# Mutational analysis of a minibinder designed against a bacterial thioesterase

The target was a bacterial thioesterase with the sequence: MEPFEQTIEVTEAHLDELQHVNNVQYLQWVQDIAGAHWQSLIAGKTEAFGLWVVRSHHIEYKRQAKLGDSLRVATHVELTAGFMSERKVRFYLVDSTTLVAQCSTQWCYLDPTTQKLLRIPETIHRLFA

The starting minibinder had the sequence: MERRTITLKELREIARRYGGERAAEVLFSGLERDDAPVIVTVEREDGTRSLTLENSLETIEKQLREAAQ

Predicted starting complex, target first:
């Protein structure tokens, strides 16, 4: 599977009082790109899918980003087993291999009606492959 | 290393302050209640900073424990 990527422009709304991108802002972007990637994988499919719920985020901040920076954000699913998947998200300065931040997120697969954990079906394993 | 437990509501308030309403709306989106516990771990060492957020909702943790049997 090719990595799913987006570009993000840093604006004033993204900054903390030190004029750097707020640490919490990165987690919003992590969840945004995960959602976009999932929607791209299920586009045109008619089966009913469960709901993905975050169990945990672990994010490491390597460099500061500031107003006017463009970030290349790349994501992939690293591992899918049982009820859980692990997603990686990495933020780079655009046109660069310079890592700004990286995040590992553990996602649970649930039935939204019953709130019970669902085993991740083979159809989803194939979408992430 | 600093580790504390807050509520999902408190986490969303922190997110709103720094990232606005959209940040507060998307963090841990799903079926979680406002009083769901979230474990927050912050580490700061030379050249490396990290943040870990963990959902400690007992219902999900019970299901995971039962599935591991």
């Amino acid at each position: 599977m090719e990595p799913f990527e987006q570009t993000i422009e840093v604006t004033e709304a993204h900054l903390d009082e030190l004029q750097h991108v707020n640490n919490v802002q990165y987690l919003q972007w992590v969840q945004d790109i995960a959602g976009a990637h999932w929607q791209s994988l299920i586009a045109g499919k008619t089966e009913a899918f469960g709901l993905w719920v975050v169990r945990s985020h672990h994010i490491e901040y390597k460099r500061q980003a500031k107003l006017g920076d463009s970030l290349r954000v790349a994501t992939h699913v690293e591992l899918t087993a049982g009820f859980m998947s692990e997603r990686k998200v990495r933020f780079y300065l655009v046109d660069s291999t310079t890592l700004v931040a990286q995040c590992s997120t553990q996602w649970c697969y649930l039935d939204p009606t019953t709130q019970k954990l669902l085993r991740i079906p083979e159809t989803i394993h194939r979408l992430f492959a | 290393m600093e580790r504390r437990t807050i509520t999902l509501k408190e986490l969303r308030e922190i997110a709103r302050r720094y990232g606005g309403e959209r940040a507060a709306e998307v963090l841990f989106s799903g079926l979680e209640r406002d009083d769901a516990p979230v474990i927050v771990t912050v580490e700061r060492e030379d050249g490396t900073r990290s943040l870990t957020l963990e959902n400690s909702l007992e219902t999900i943790e019970k299901q995971l424990r039962e599935a591991a049997q």

All structures and outcomes below were computed, not measured, with each effect inferred by comparing predicted interfaces.

Round 1. The mutations V26M and S50E, applied to the starting design as the first template, seemed to hurt predicted binding. In the template, the binder's Val26 formed a backbone hydrogen bond with the target's Gln31, and its Ser50 lay against the target's Glu60. The variant could not be placed reliably on the target. A glutamate beside Glu60 may have been repelled, although the effects of the two mutations could not be separated.

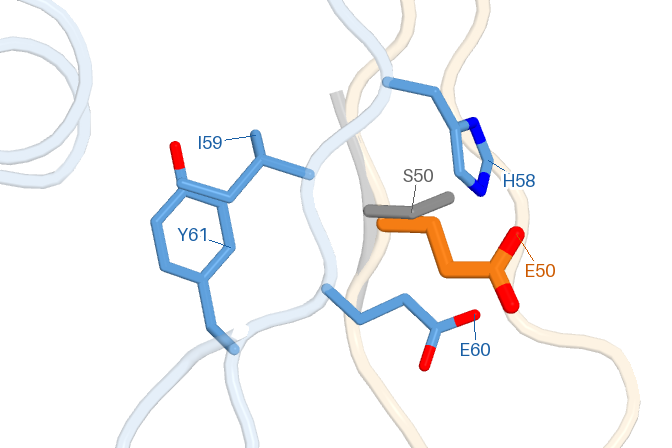
The S50E site beside target residues His58 to Tyr61, with the old side chain in gray, the new one in orange and the target's residues in blue. Each close-up shows one of several predicted models, with close polar atoms joined by dashes; some don't hold up in repeat predictions, and the text doesn't count them.

Round 2. What L53K did to predicted binding was weaken it severely. Leu53, in the binder's third strand, had rested on the target's Leu27 and paired through its backbone with the target's His57. With lysine, no dependable binding mode emerged. Burying a charge is costly, so the position probably needed a nonpolar side chain.

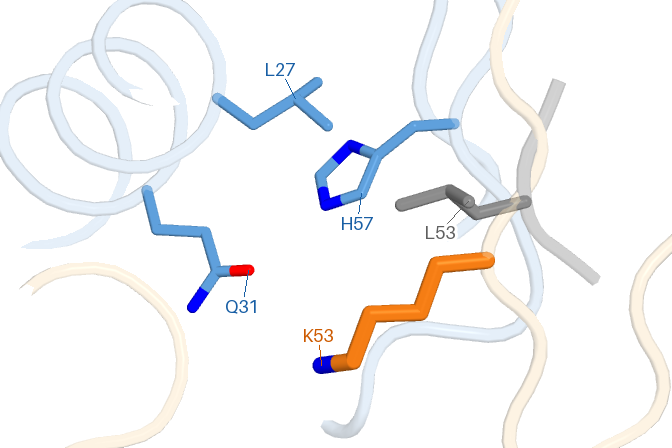
The L53K site with the target's Leu27, Gln31 and His57.

Round 3. In the presence of S50T, modelled binding appeared enhanced, and the variant became the template. Whereas serine had touched the target's Glu60, threonine lay against the target's His58. Threonine keeps the hydroxyl and adds a methyl group, and its branched shape favors β-strands. It may therefore have both improved packing and steadied the binder strand that paired with the target.

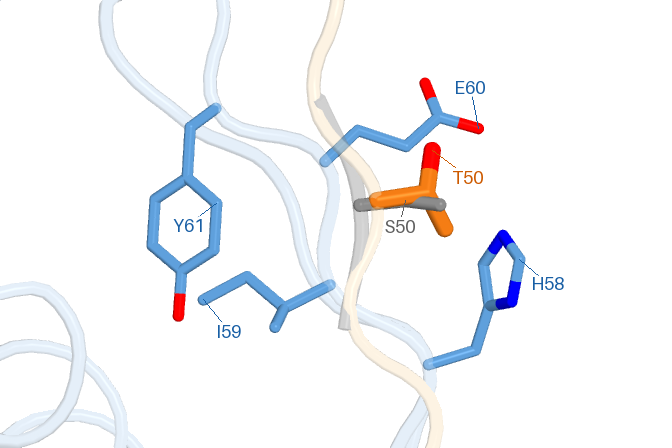
The S50T site with the target's His58, Ile59, Glu60 and Tyr61.

Round 4. The model estimated that F28Y and Q63A together diminished binding. The binder's loop residue 28 still met the target's Val54 as tyrosine, but lost its backbone hydrogen bond to Gln31. In the binder's third helix, Gln63 had hydrogen-bonded to the backbone of the target's Gln115 and Leu117 and leaned on Lys116 and Leu117, whereas alanine kept only the Leu117 contact. The salt bridge from the binder's Glu61 to the target's Arg55 also disappeared. These polar losses plausibly outweighed new contacts from the binder's Thr48 to the target's Lys62 and from its Ile60 to Arg55.

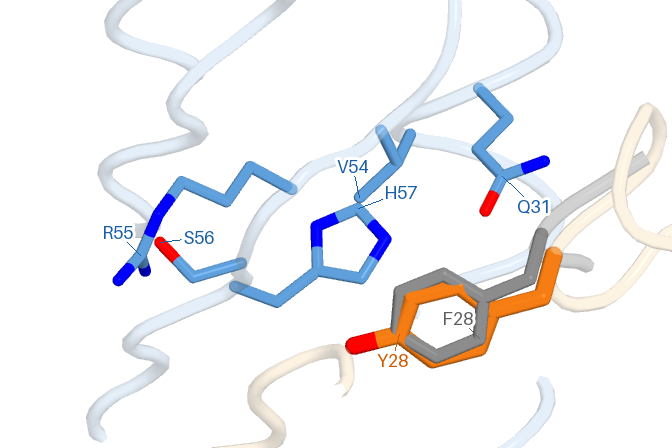
The F28Y site with the target's Gln31 and Val54 to His57.

Round 5. With V26R and E61Q, predicted binding weakened. Arg26, in the binder's second helix, retained the backbone bond to the target's Gln31 and formed a salt bridge with the target's Asp32. However, the binder's Arg22 lost its own bridge to Asp32, so one arginine merely replaced another. Meanwhile, the neutral Gln61 only grazed the target's Arg55, with which glutamate had paired. Either mutation could have caused the decline.

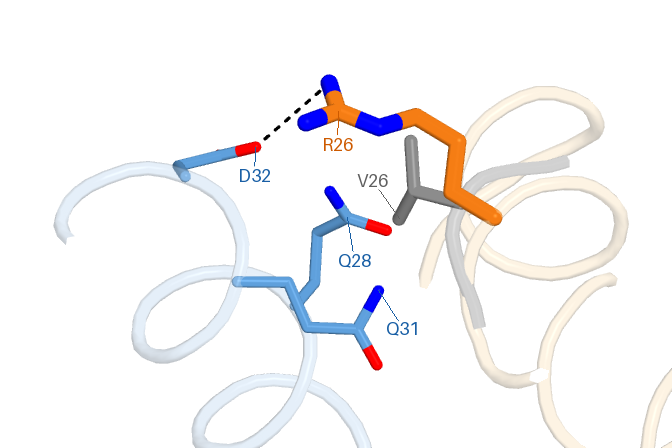
The V26R site with the target's Gln28, Gln31 and Asp32.

Round 6. The predicted affinity of the E54V variant was much lower than that of the template. Both glutamate and valine, in the binder's third strand, lay against the target's Ser56, so the contacts did not explain the loss. One possibility was that a negative charge was useful so near the target's Arg55.

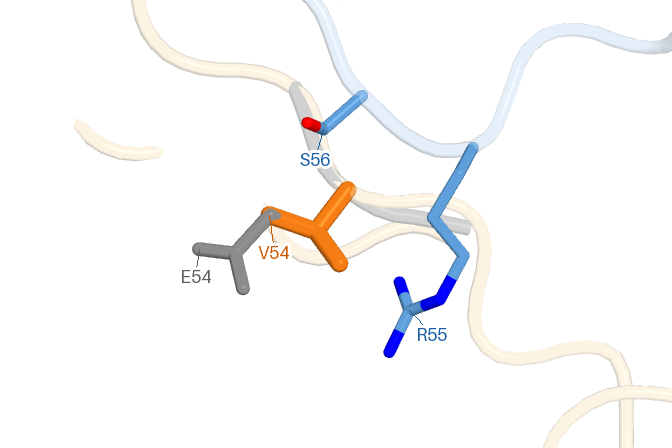
The E54V site with the target's Arg55 and Ser56.

Round 7. The pair V26F and L57E seemed not to matter for predicted binding, and the template was retained. The binder's Phe26 made the same backbone bond to the target's Gln31 as valine had, a bond that requires no particular side chain. Leu57, in the binder's third helix, had only brushed the target's Val53 and Val54, and glutamate made no lasting contact. The binder's Glu54 also slipped off the target's Ser56. Apparently little depended on these side-chain contacts, unless opposing effects cancelled.

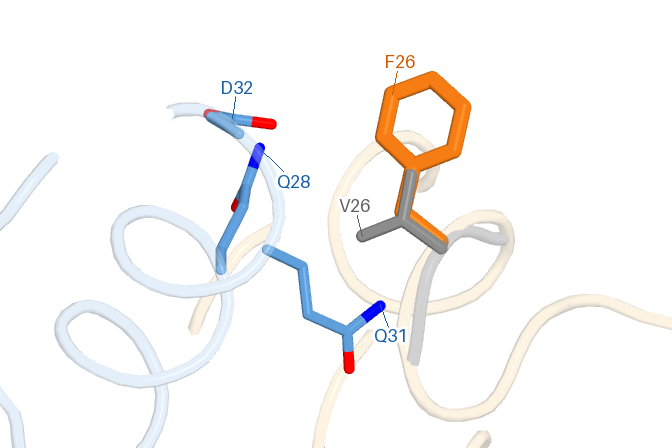
The V26F site with the target's Gln28, Gln31 and Asp32.

Round 8. The combined effect of G19F, R49P and Q63E was to weaken predicted binding sharply. The binder's position on the target became uncertain. Its Arg49 had rested on the target's Tyr61 and paired with that residue's backbone. Proline lacks an amide hydrogen and distorts strands, making it a likely cause. However, phenylalanine also added bulk where the binder's Gly19 had skimmed the target's Gln25 and Gln28, and Glu63 put a charge where glutamine had bonded to the backbone of the target's Gln115 and Leu117.

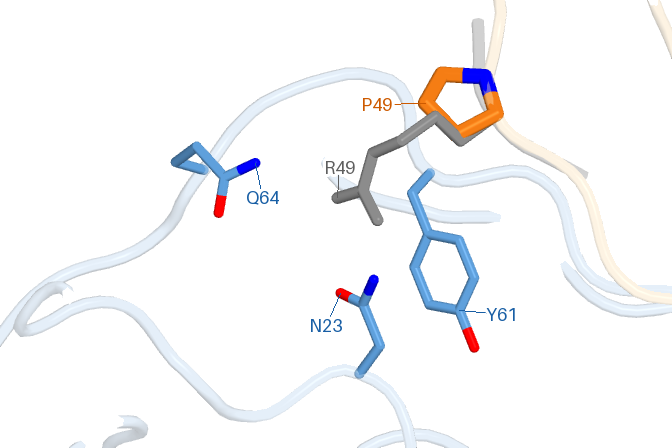
The R49P site with the target's Asn23, Tyr61 and Gln64.

Round 9. In the presence of I14M, G19T and R49E, modelled binding appeared diminished. In the binder's first helix, Met14 lost isoleucine's faint contact with the target's Val24, while Thr19 settled against the target's Gln25. The binder's Glu49 preserved the pairing and packing with the target's Tyr61 and added a hydrogen bond to Asn23, and its Thr50 reached the target's Glu60. These contacts, mostly gains, did not account for the result.

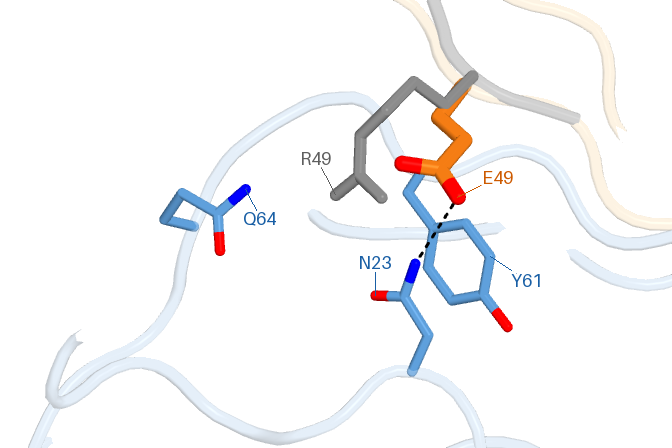
The R49E site with the target's Asn23, Tyr61 and Gln64.

Round 10. By the model's estimate, I14Q, A15G and E54K greatly diminished binding. No credible complex was obtained. The binder's Ile14 and Ala15 had made only marginal contact with the target's Val24, but glycine tends to destabilize helices. Lys54 reversed the charge beside the target's Ser56 and Arg55. The outcome agreed with the cost of removing Glu54 in round 6, without isolating it.

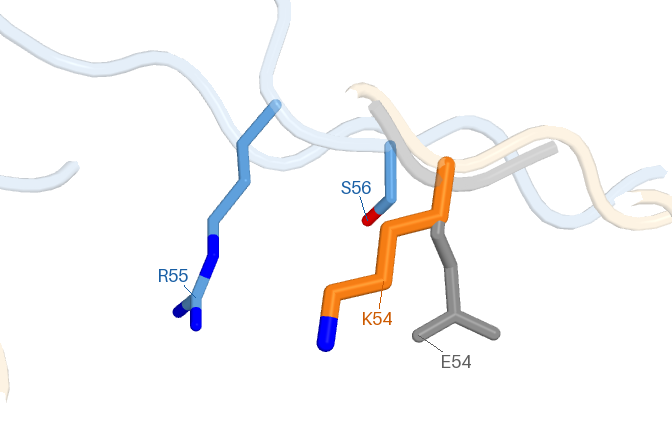
The E54K site with the target's Arg55 and Ser56.

Round 11. With R49L and E61R, predicted binding improved, and both mutations joined S50T in the template. The binder's Leu49 kept the backbone pairing with the target's Tyr61 and offered a compact nonpolar side chain to that aromatic residue. Arg61, in contrast, replaced a salt bridge to the target's Arg55 with a nearby like charge. New packing appeared between the binder's Tyr18, Thr50 and Glu54 and the target's Val24, Glu60 and Arg55, respectively. The wider fit may have offset any repulsion, but neither mutation could be credited alone.

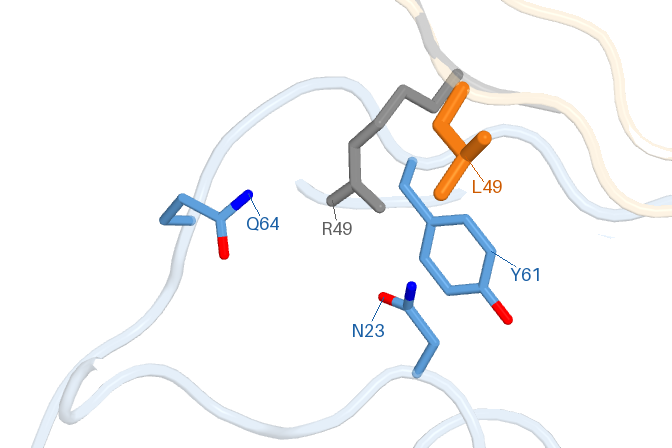
The R49L site with the target's Asn23, Tyr61 and Gln64.

Round 12. The variant carrying V26T, N55M and L57I had a higher predicted affinity and became the template. The binder's Thr26 kept the bond to the target's Gln31 but no longer leaned on Gln28. Met55 preserved the backbone bonds to the target's Arg55, giving up asparagine's packing there and its hydrogen bond to the backbone of Val54. Ile57 engaged the target's Arg55 and Phe83, where leucine had held no stable contact in the previous template.

The binder's Phe28 and Ile60 also closed on Arg55, and its Leu64 reached the target's Leu110. Packing was lost from the binder's Tyr18, Phe28 and Glu54 to the target's Val24, His57 and Arg55, respectively, although Glu54 now formed a salt bridge with that arginine. The gain plausibly came from nonpolar side chains gathering around Phe83 and the long hydrocarbon stem of Arg55.

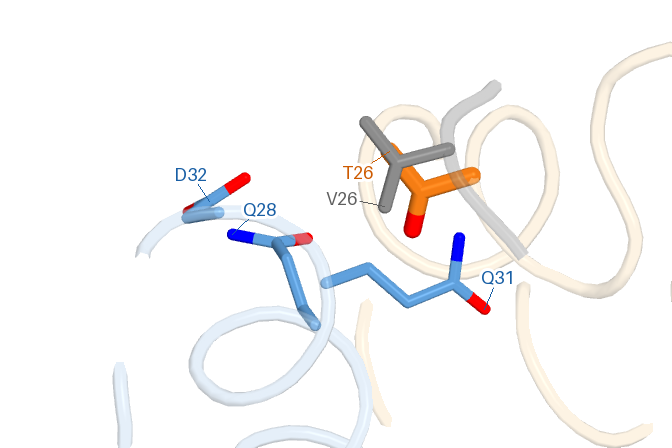
The V26T site with the target's Gln28, Gln31 and Asp32.

Round 13. R61D seemed to hurt predicted binding. The binder's Arg61 had by then come to lie against the target's Leu117, whereas aspartate formed a salt bridge with the target's Arg55. In the process, the binder's Glu54 lost its bridge to Arg55 and its contact with Ser56, and its Phe28 left Arg55. New contacts from the binder's Ile60 to the target's Leu110, and from its Gln63 to Lys116 and Leu117, evidently did not compensate. As in round 5, a new salt bridge appeared to displace an existing one.

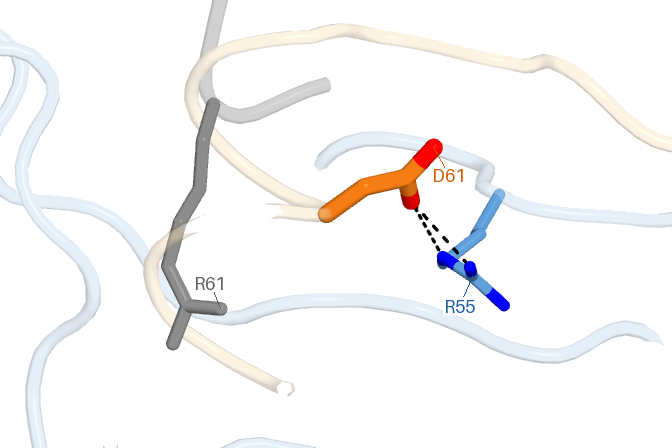
The R61D site with the target's Arg55, with the old binder superimposed on the new pose.

Round 14. What A15E and L49W did to modelled binding was weaken it substantially. The binder's Glu15 pressed on the target's Val24, which alanine had scarcely reached, and its Trp49 retained leucine's pairing and packing with the target's Tyr61. No lost contact explained the drop. A charge against a nonpolar valine, or the bulk of tryptophan, may have been responsible.

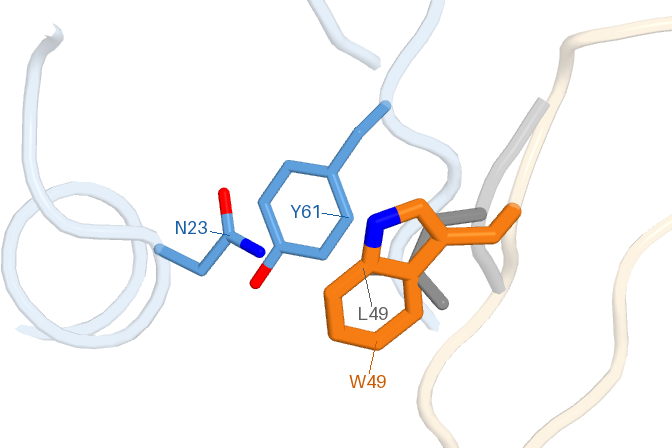
The L49W site with the target's Asn23 and Tyr61.

Round 15. In the presence of M55Q, predicted binding appeared greatly diminished. The binder's Gln55 kept the backbone bonds to the target's Arg55 and added a hydrogen bond to the backbone of Val54, as the original asparagine had. Yet the binder's Phe28 lost contact with Arg55, and its Leu64 with the target's Leu117. Because the two side chains are similar in size, this single mutation suggested that methionine's nonpolar character supported the surrounding packing and was worth more than the hydrogen bond.

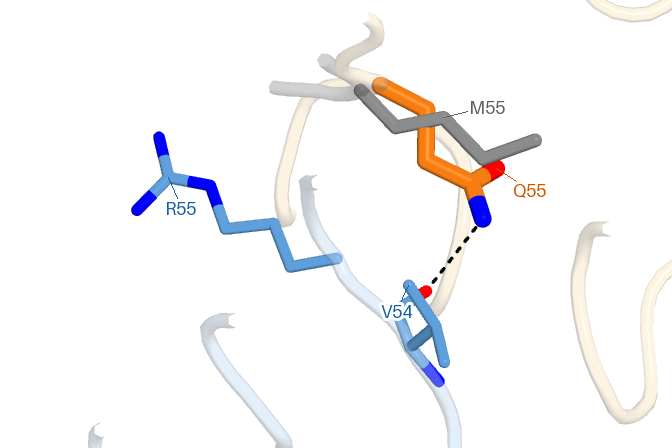
The M55Q site with the target's Val54 and Arg55.

Round 16. The model estimated that A23G, T26L and A68E diminished binding. The binder's Ala23 had rested on the target's Gln28 and bonded to it through the backbone, but glycine hardly reached it. Leu26 kept the bond to the target's Gln31, while Glu68 largely lost alanine's contact with the target's Gln115. The binder's Arg22, Phe28 and Leu64 also parted from the target's Gln28, Arg55 and Leu117, respectively. The two alanines may have let their helices sit close to the target, although neither was tested alone.

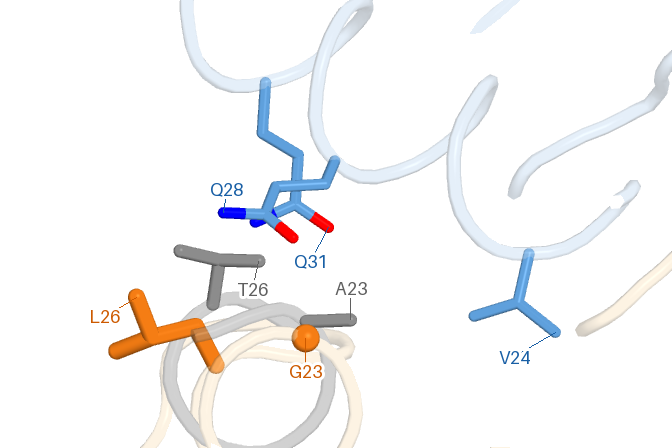
The T26L and A23G sites with the target's Val24, Gln28 and Gln31.

The best design overall was the template from round 12, which carried V26T, R49L, S50T, N55M, L57I and E61R. It was predicted to bind far better than the starting design, through a confidently modelled interface.

Its sequence was: MERRTITLKELREIARRYGGERAAETLFSGLERDDAPVIVTVEREDGTLTLTLEMSIETIRKQLREAAQ

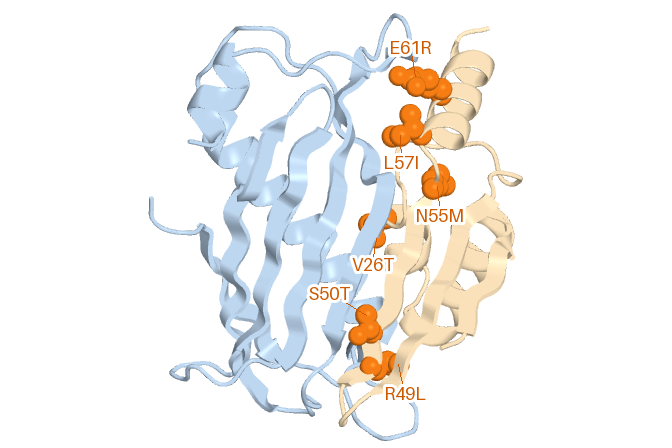
The final complex, with the target in pale blue, the binder in pale orange and the side chains that differ from the start as orange spheres.

Overall, the predictions favored a binder that laid a strand alongside the target's own, with binder positions 49, 51, 53 and 55 pairing with Tyr61, Ile59, His57 and Arg55. The best design had leucine at the first three, and single mutations supported nonpolar side chains at 53 and 55. Between these, the predictions favored threonine at 50, against the target's His58 and Glu60, and glutamate at 54, near Arg55. The binder's Thr52 added a hydrogen bond to His58.

Around the strand, the favored design brought its nonpolar Phe28, Ile57, Ile60 and Leu64 against the target's Val54, Arg55, Phe83, Leu110 and Leu117, with arginine preferred to aspartate at binder position 61. Its second helix used Arg22 to pair with the target's Asp32, a small Ala23 to meet Gln28, and the backbone of position 26 to bond with Gln31.

The predictions argued against lysine at binder position 53, glutamine at 55 and the loss of Glu54. Less certainly, because other mutations accompanied them, they disfavored proline or tryptophan at 49, glutamate at 50 and new glycines in the helices. Added salt bridges and hydrogen bonds brought no predicted benefit when they displaced existing partners or loosened nearby packing.